Helix to helix: what a minibinder needs on the arginine-rimmed face of a Paracoccus SRPBCC protein

Let's start with the surface. Our target is an SRPBCC family protein from Paracoccus, and the binder covers one face of a long helix near the end of its chain, plus the edge of a neighboring strand and loop. Down the middle runs a greasy ridge of leucines and methionines, and around it sit several arginines. So the site asks for two things at once: oily side chains for the ridge and negative charge for the rim. Everything you will hear, structures and outcomes alike, is computed; nobody has measured any of it.

Here is the target: MKFSTRKETELAAEDLYRSISDFDWFEHIVQRRGAAITRSDKSKPATGGRAWDIRFQWRGRRRMLHLVVTEIDRPERLIMKGESEAFDLTITMTVVALGRTRSRLIFEIDLRPRTMRARLMLQTAKLGKSQLDKQFDRGIETLLNQMTAERA

And here is the 94-residue minibinder we begin with: MEEFLRQQDKLIDLIEFLFENADGPVAEKAFKKVDKALKKAGKKVKKVDARGELTEADWNEKAGILIEAGETIKAIIKQAIPDQAAYNEATGNN

Modelled complex:
């Protein structure tokens, strides 16, 4: 199941990329959202990247995601890959310069099931995909606004 | 849209009940039948979503599609799980 959105910013491409690759800020945001995040050495990230174990609650159950920065291609692309018991996750962030002082963020998520249980859950979730797309779009907009406000 | 979301949650609960209470080749057949039922419901919902901005009647139609899928899945579970007391409790047929 895939999600994608595009957001335009008043940041130069280098400044936007610096913000999306600020892993200290990322760790802070995850903690503020109530998840436990720890750095992990179980996987080797791309040079300048990090790997994490993230623990959170979802539908009343404790979940764990192992997340790794697998590509840093400054200032154009950042890729993270995650795995859990139920799902494989790919996060792709693409930065496109729109001029000297403007840029576009293309934010993409690909969620793939690892088990039959996850497959059936994902098919059930797809019945409400239009609402999930709206929630995703609003969520990325909120995150981008926080990122730019805290750094402006 | 509230009824649609309620019916979606009920489908999730039925699927979890099936995984927790069925095992072996009978369970594997049941999983495939549930997959097929969800795919069929998905095609119907996609046609409704293609109408553009949804009216209250469109949301009620989508909820009805999920209710129909739920009845199909309940029947699959009944065949896969012979314990009627556990089935009745999970499906609200007490």
């Amino acid at each position: 199941m895939k999600f994608s959105t595009r957001k335009e910013t008043e940041l130069a491409a280098e400044d936007l990329y610096r913000s999306i690759s600020d892993f200290d800020w990322f760790e802070h945001i995850v903690q503020r959202r109530g998840a436990a995040i720890t750095r992990s050495d179980k996987s080797k990230p791309a040079t300048g990247g990090r790997a994490w174990d993230i623990r959170f609650q979802w539908r009343g159950r404790r979940r764990m995601l192992h997340l790794v920065v697998t590509e840093i291609d400054r200032p154009e692309r950042l890729i993270m890959k995650g795995e859990s018991e139920a799902f494989d996750l790919t996060i792709t962030m693409t930065v496109v310069a729109l001029g000297r002082t403007r840029s576009r963020l293309i934010f993409e998520i690909d969620l793939r099931p690892r088990t039959m249980r996850a497959r059936l859950m994902l098919q059930t979730a797809k019945l409400g995909k239009s609402q999930l797309d709206k929630q995703f779009d609003r969520g990325i907009e909120t995150l981008l606004n926080q990122m730019t406000a805290e750094r402006a | 849209m509230e009824e649609f979301l309620r019916q979606q949650d009920k489908l999730i609960d039925l699927i979890e009940f099936l995984f927790e209470n069925a095992d072996g080749p009978v369970a594997e057949k049941a999983f495939k039948k549930v997959d097929k039922a969800l795919k069929k419901a998905g095609k119907k919902v996609k046609k409704v979503d293609a109408r553009g901005e949804l009216t209250e009647a469109d949301w009620n139609e989508k909820a009805g599609i999920l209710i129909e899928a739920g009845e199909t899945i309940k029947a699959i579970i009944k065949q896969a799980i012979p314990d009627q007391a556990a089935y009745n409790e999970a499906t609200g047929n007490n």

On the target, the ridge is M116, L120, M121 and L127, with T124 and Q123 alongside, and the arginines are R59, R61, R117 and R119. The binder lays two helices over this. From its first helix, F4, L11, I12, I15 and F19 cover the ridge, while D9 and D13 pair with target R59 and E20 pairs with R61. From its second helix, F31, V34 and L38 reach L120 or its neighbors, and D35 pairs with R119. A third helix adds only a little at the edge. Each candidate changes the working design, meaning the best one so far.

The first candidate is F19I. F19 sits on the binder's first helix, against target M116, R117 and L120. Swapped into the working design, the mutation is predicted to impair binding to the target, so the starting design stays. I19 keeps only R117. Isoleucine is smaller than phenylalanine and has no ring, which probably leaves the ridge less well covered.

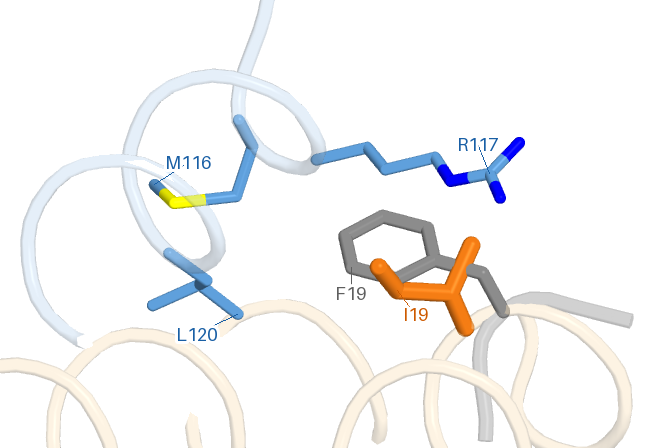
Close-up of F19I, with the old side chain gray, the new one orange and target residues M116, R117 and L120 blue. In every panel, a dashed line is a polar contact in that particular model; the text counts only contacts that most of the models share.

Next comes a triple, E16Q/L38S/K39A. In the working design E16 touches target M121, L38 covers L120 and Q123, and K39 sits near R119, positive beside positive. After these mutations, the binder is expected to hold on to the target far more loosely than the working design does, and we leave them behind. The model finds no dependable placement for any of the three new side chains. Losing the oily L38 may contribute, but the three are not separated.

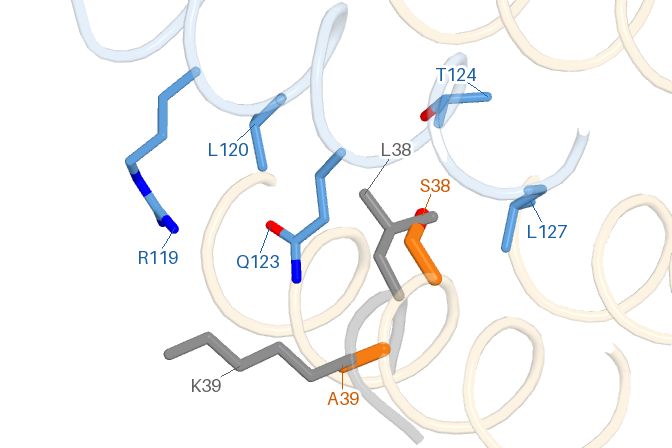
Close-up of L38S and K39A, with target residues R119, L120, Q123, T124 and L127.

Now D35L, on the second helix. D35 pairs with target R119, hydrogen-bonds to Q123 and also rests on L120. Where this mutation is made, the binder's predicted affinity climbs, and D35L joins the working design. L35 keeps L120 and Q123 but gives up the salt bridge. Nearby, F31 now reaches R119 and L120, and E28 reaches M116. A likely reason is that a charged aspartate pays a price for being buried against a leucine, and a neutral side chain does not.

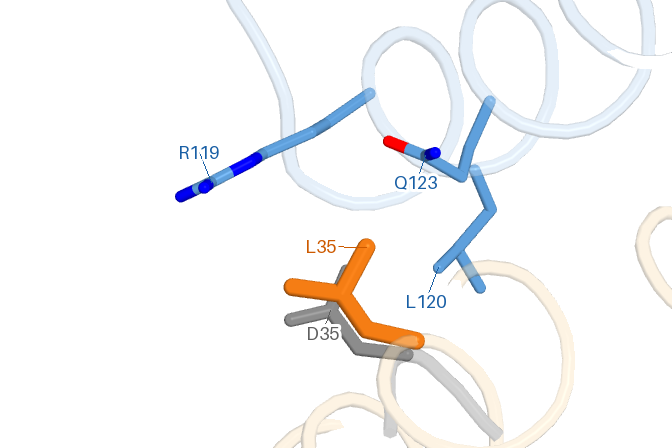
Close-up of D35L, with target residues R119, L120 and Q123.

The next candidate is L11D/E28K/L35Y. L11 lies against target T124, E28 touches M116, and L35 covers L120 and Q123. Relative to the working design, the trio seems, in the model, to strongly disfavor complex formation with the target, so it is dropped. D11 hardly meets T124, K28 finds no lasting partner, and Y35 keeps its neighbors and adds R119. Binder I12 and I15 also lose M121. Placing a charge at 11, in the oily part of the helix, is a plausible culprit, though the trio cannot prove it.

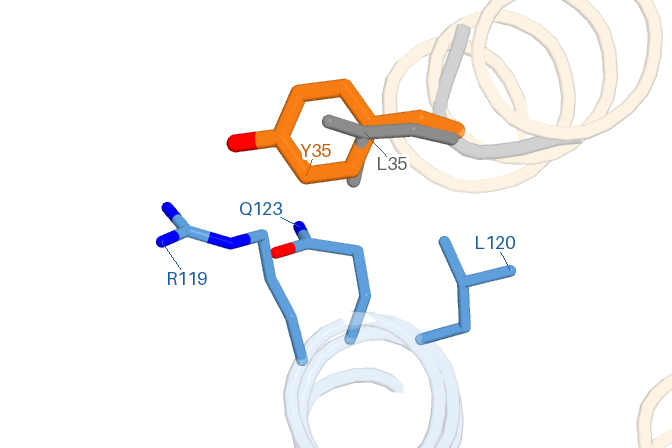
Close-up of L35Y, with target residues R119, L120 and Q123.

Here is a mutation away from the interface: G24P, near the start of the second helix, where G24 touches nothing on the target. Swapped into the working design, it is predicted to impair binding to the target, and G24 is kept. P24 touches nothing either. E28 loses M116 and F31 loses R119, while L35 gains R119. These shifts are small, and the contacts alone don't explain the result.

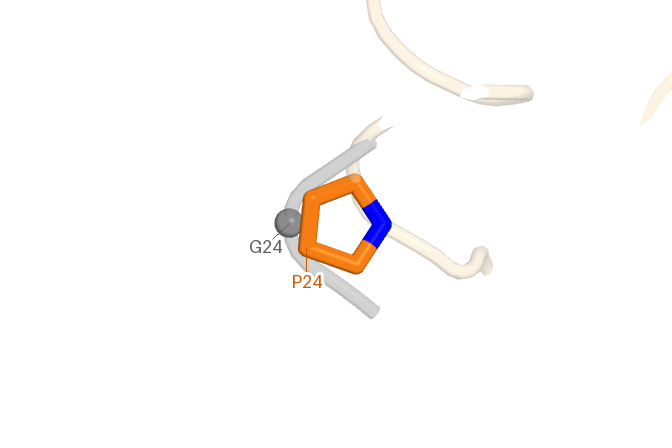
Close-up of G24P, with no target residue near enough to be drawn.

The next candidate is I12F/E16D/G24P. I12 covers target R59, M121 and T124, E16 touches M121, and G24 again has no partner. After the three mutations, the binder is predicted to hold on to the target more tightly than the working design does, so all three are carried forward. F12 spreads over W58, R59, M121, T124 and A125, and D16 forms salt bridges with R59, R61 and R117. E20 picks up R117 as well. The larger aromatic surface and the new charge pairing both suit this corner. G24P looked unfavorable by itself, so it is an unlikely source of the gain, but the trio doesn't divide the credit.

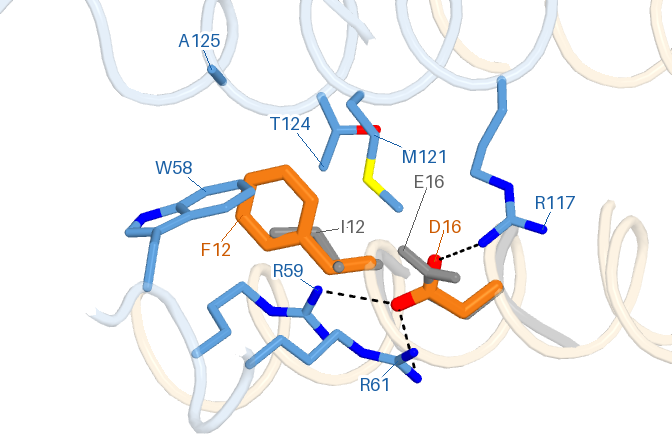
Close-up of I12F and E16D, with target residues W58, R59, R61, R117, M121, T124 and A125.

From this new working design we try E20Y/L38P/K39Q. E20 pairs with target R61 and R117, L38 covers L120 and Q123, and K39 rests on Q123 close to the like-charged R119. Where these are made, the binder's predicted affinity slips, and the working design stands. Y20 still lies on R61 and R117 and hydrogen-bonds to R63 and R117, but it has no negative charge to offer the arginines. P38 loses L120, and Q39 hardly meets Q123. Any of these could matter.

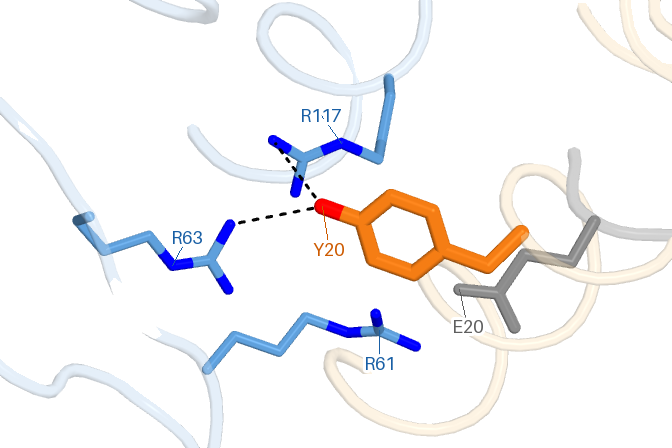
Close-up of E20Y, with target residues R61, R63 and R117.

V34Q is a single mutation in the second helix, where V34 sits on target L120. Relative to the working design, it seems, by prediction, to disfavor complex formation with the target, and V34 remains. Q34 still touches L120, but F19 and F31 both let go of it. A polar amide is probably a poor companion for a leucine at the heart of the ridge.

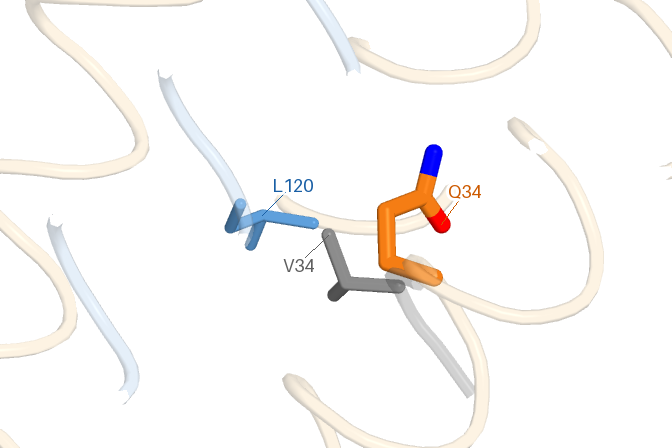
Close-up of V34Q, with target residue L120.

Next, F19D/K39H/V45H. F19 covers target M116, R117 and L120, K39 rests on Q123, and V45 touches L127. Swapped into the working design, these changes are predicted to impair binding to the target, so none is kept. D19 does form a salt bridge with R117, but M116 and L120 lose their aromatic cover, and E20 loses its own pairing with R117. H39 hydrogen-bonds to Q123, and H45 only grazes L127. Trading grease for charge at 19 looks costly, with the caveat that three positions moved.

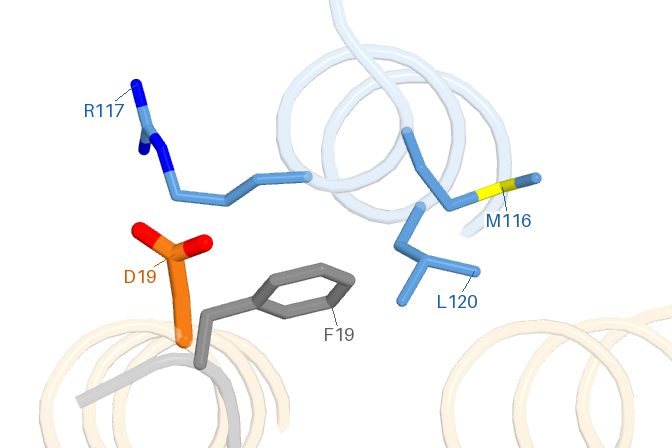
Close-up of F19D, with target residues M116, R117 and L120.

I15E/L35Q/L38N makes three oily positions polar. I15 covers target L120 and M121, while L35 and L38 both cover L120 and Q123. After these mutations, the binder is modelled as holding on to the target more loosely than the working design does, and we set them aside. E15 and N38 each gain a hydrogen bond to T124, and Q35 keeps only Q123. The new hydrogen bonds evidently don't make up for the lost oily cover, though the share of each mutation is unknown.

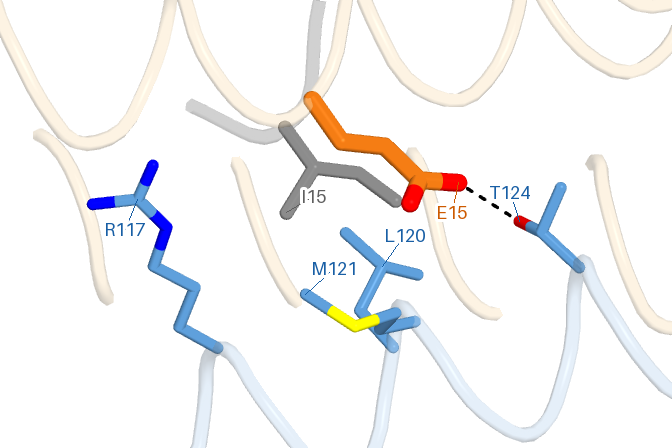
Close-up of I15E, with target residues R117, L120, M121 and T124.

Now E28F, on the second helix, where E28 touches target M116. Where it is made, the binder's predicted affinity is preserved, more or less, and E28 stays. F28 also rests on M116. An aromatic ring might be expected to help against a methionine, but this spot seems too marginal for it to count.

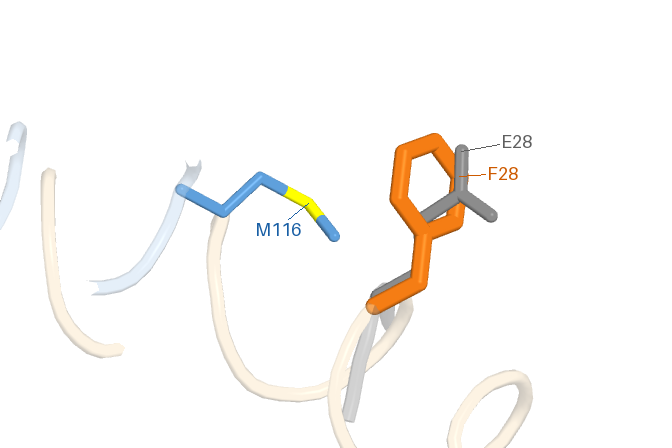
Close-up of E28F, with target residue M116.

The next candidate is D9E/L11Y/F31L. D9 pairs with target R59, L11 lies on T124, and F31 covers M116, R119 and L120. Relative to the working design, the trio seems to strongly disfavor complex formation with the target, again by prediction, and it goes no further. The contacts look almost intact: E9 keeps its salt bridge, Y11 adds L127, and L31 loses only R119. Elsewhere, D16 loses R61 and E28 loses M116. That is thin evidence for so large a drop, and I can't assign it to one mutation.

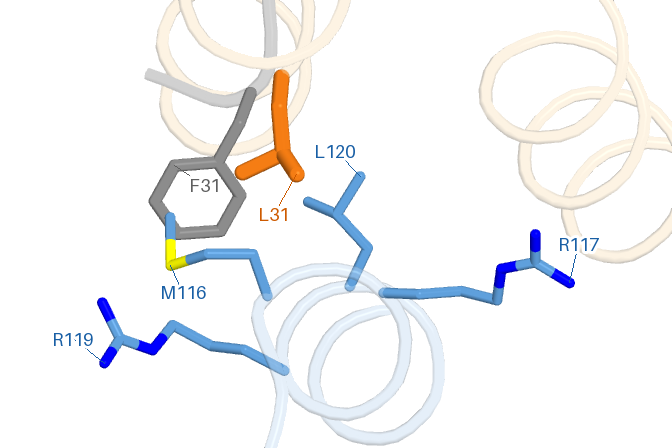
Close-up of F31L, with target residues M116, R117, R119 and L120.

Q8Y/F19M/F31M follows. The Q8 side chain hydrogen-bonds to the backbone of target T124, and F19 and F31 sit where we have already met them, over M116 and L120. Swapped into the working design, these changes are predicted to impair binding to the target, so the working design holds. Y8 hydrogen-bonds to the backbone of A125 and covers L127 and G128, but binder M1, F4 and L11 lose contacts. M19 keeps only R117, and M31 loses R119. Methionine is oily but has no ring, and that may be part of the story.

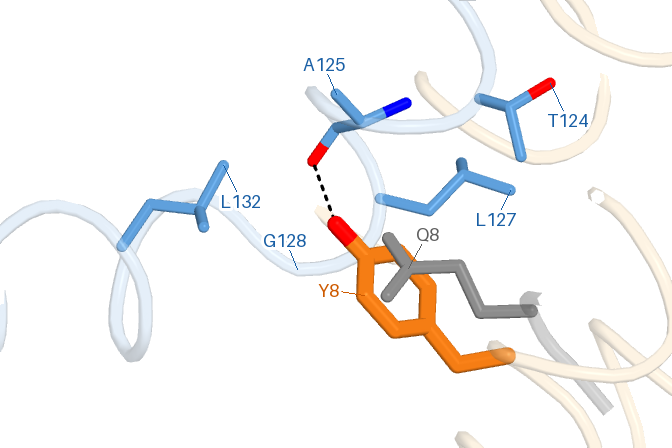
Close-up of Q8Y, with target residues T124, A125, L127, G128 and L132.

Back to position 28 with E28K, which reverses the charge beside target M116. After this mutation, the binder is predicted to hold on to the target about as tightly as the working design does, and E28 is retained. K28 still touches M116. Methionine is uncharged, so the sign of the charge here may matter little.

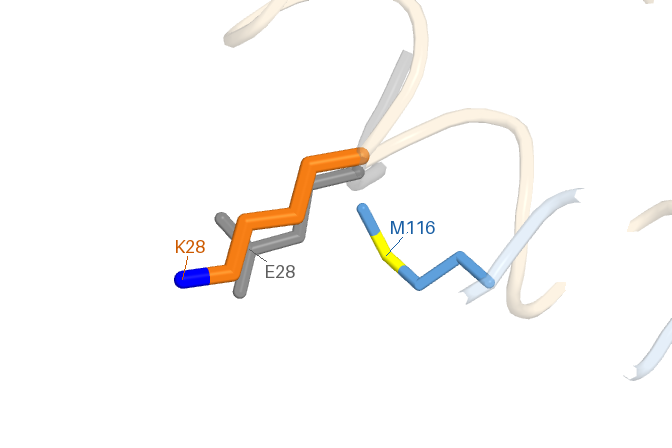
Close-up of E28K, with target residue M116.

L35N puts a small amide where L35 covers target L120 and Q123. Where it is made, the binder's predicted affinity is preserved, roughly, and L35 stays in place. N35 keeps L120 and loses Q123. This refines the D35L story: asparagine is polar but neutral, so shedding the aspartate's charge may matter more than adding grease.

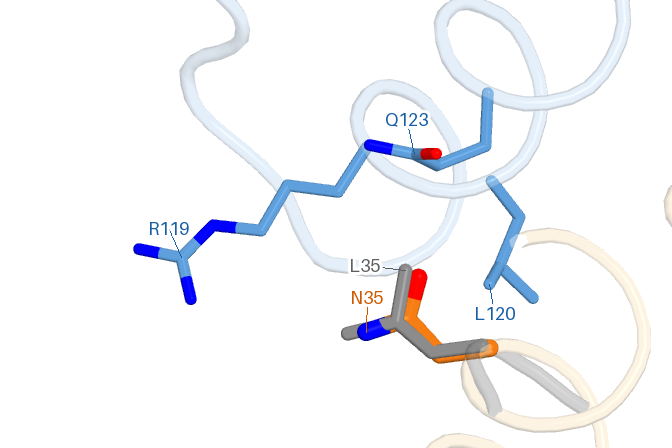
Close-up of L35N, with target residues R119, L120 and Q123.

I15V/V45I/G92E is a gentler set. I15 covers target L120 and M121, V45 touches L127, and G92, in the tail, touches nothing. Relative to the working design, the set seems to leave complex formation with the target about unaffected, as modelled, and it is not adopted. V15 and I45 keep the same partners, and E92 has none. Swapping one oily branched side chain for another probably changes little here.

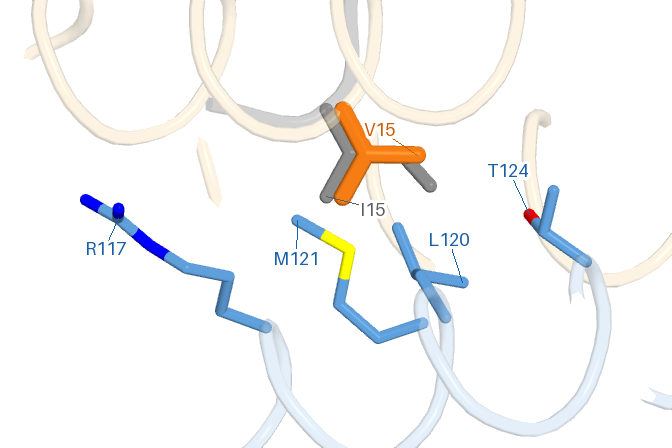
Close-up of I15V, with target residues R117, L120, M121 and T124.

F19I/F31L/G42I returns to the two phenylalanines, F19 on target M116, R117 and L120, and F31 on M116, R119 and L120. G42 only brushes L127. Swapped into the working design, the three are predicted to impair binding to the target, and we keep what we have. I42 gains Q123, K126 and L127, but I19 is left with R117 alone and L31 loses R119. New oily contact at the edge does not appear to repay the loss of two rings.

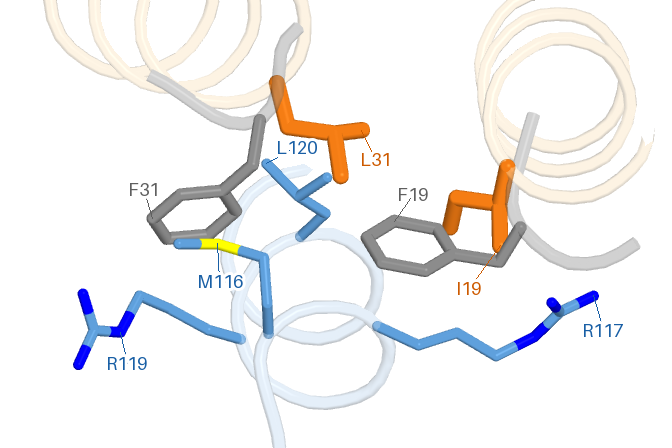
Close-up of F31L and F19I, with target residues M116, R117, R119 and L120.

Then M1G/L35Y/A41V. M1 touches target Q131, L35 covers L120 and Q123, and A41 barely reaches L127. After these mutations, the binder is expected to hold on to the target about as tightly as the working design does, so the working design is unchanged. G1 touches nothing, Y35 keeps both partners, and V41 settles on L127. Small losses and gains may cancel, or these positions may simply be forgiving.

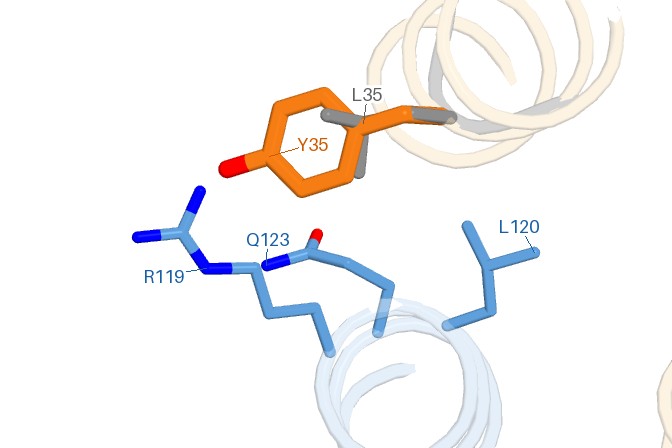
Close-up of L35Y, with target residues R119, L120 and Q123.

That leaves the design carrying I12F, E16D, G24P and D35L as the overall best, predicted to bind far better than the starting one.

Its sequence: MEEFLRQQDKLFDLIDFLFENADPPVAEKAFKKVLKALKKAGKKVKKVDARGELTEADWNEKAGILIEAGETIKAIIKQAIPDQAAYNEATGNN

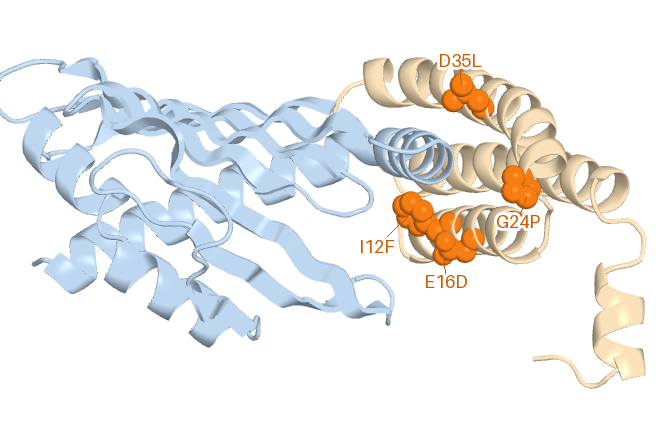
The whole final complex, with the target pale blue, the binder pale orange and the side chains that differ from the start shown as orange spheres.

So what does this target want from a binder? The predictions favor a first helix with an oily stripe and an acidic edge. Position 19 has the clearest lesson: keep phenylalanine over target M116 and L120, since isoleucine alone weakens the prediction, and isoleucine, methionine and aspartate all do poorly in company. Position 15 seems content with isoleucine or valine, while glutamate appeared only in a losing group. At 12, phenylalanine arrives with the gain, as does aspartate at 16, facing R59, R61 and R117. Keep acids at 9, 13 and 20 to meet the arginines too, though no mutation tests any of these alone.

On the second helix, keep position 34 oily, because glutamine alone is unfavorable. Leucine at 38 and phenylalanine at 31 look worth keeping, although their replacements were always tested in groups. At 35, avoid aspartate; leucine and asparagine come out about level, and tyrosine is tolerated in one group. Position 28 accepts glutamate, phenylalanine or lysine.

Above all, avoid putting polar or charged groups against the ridge just to win one more hydrogen bond or salt bridge. And treat G24P with caution: it looks unfavorable alone, yet it travels in the best design. Whether that design truly binds is a question for the bench.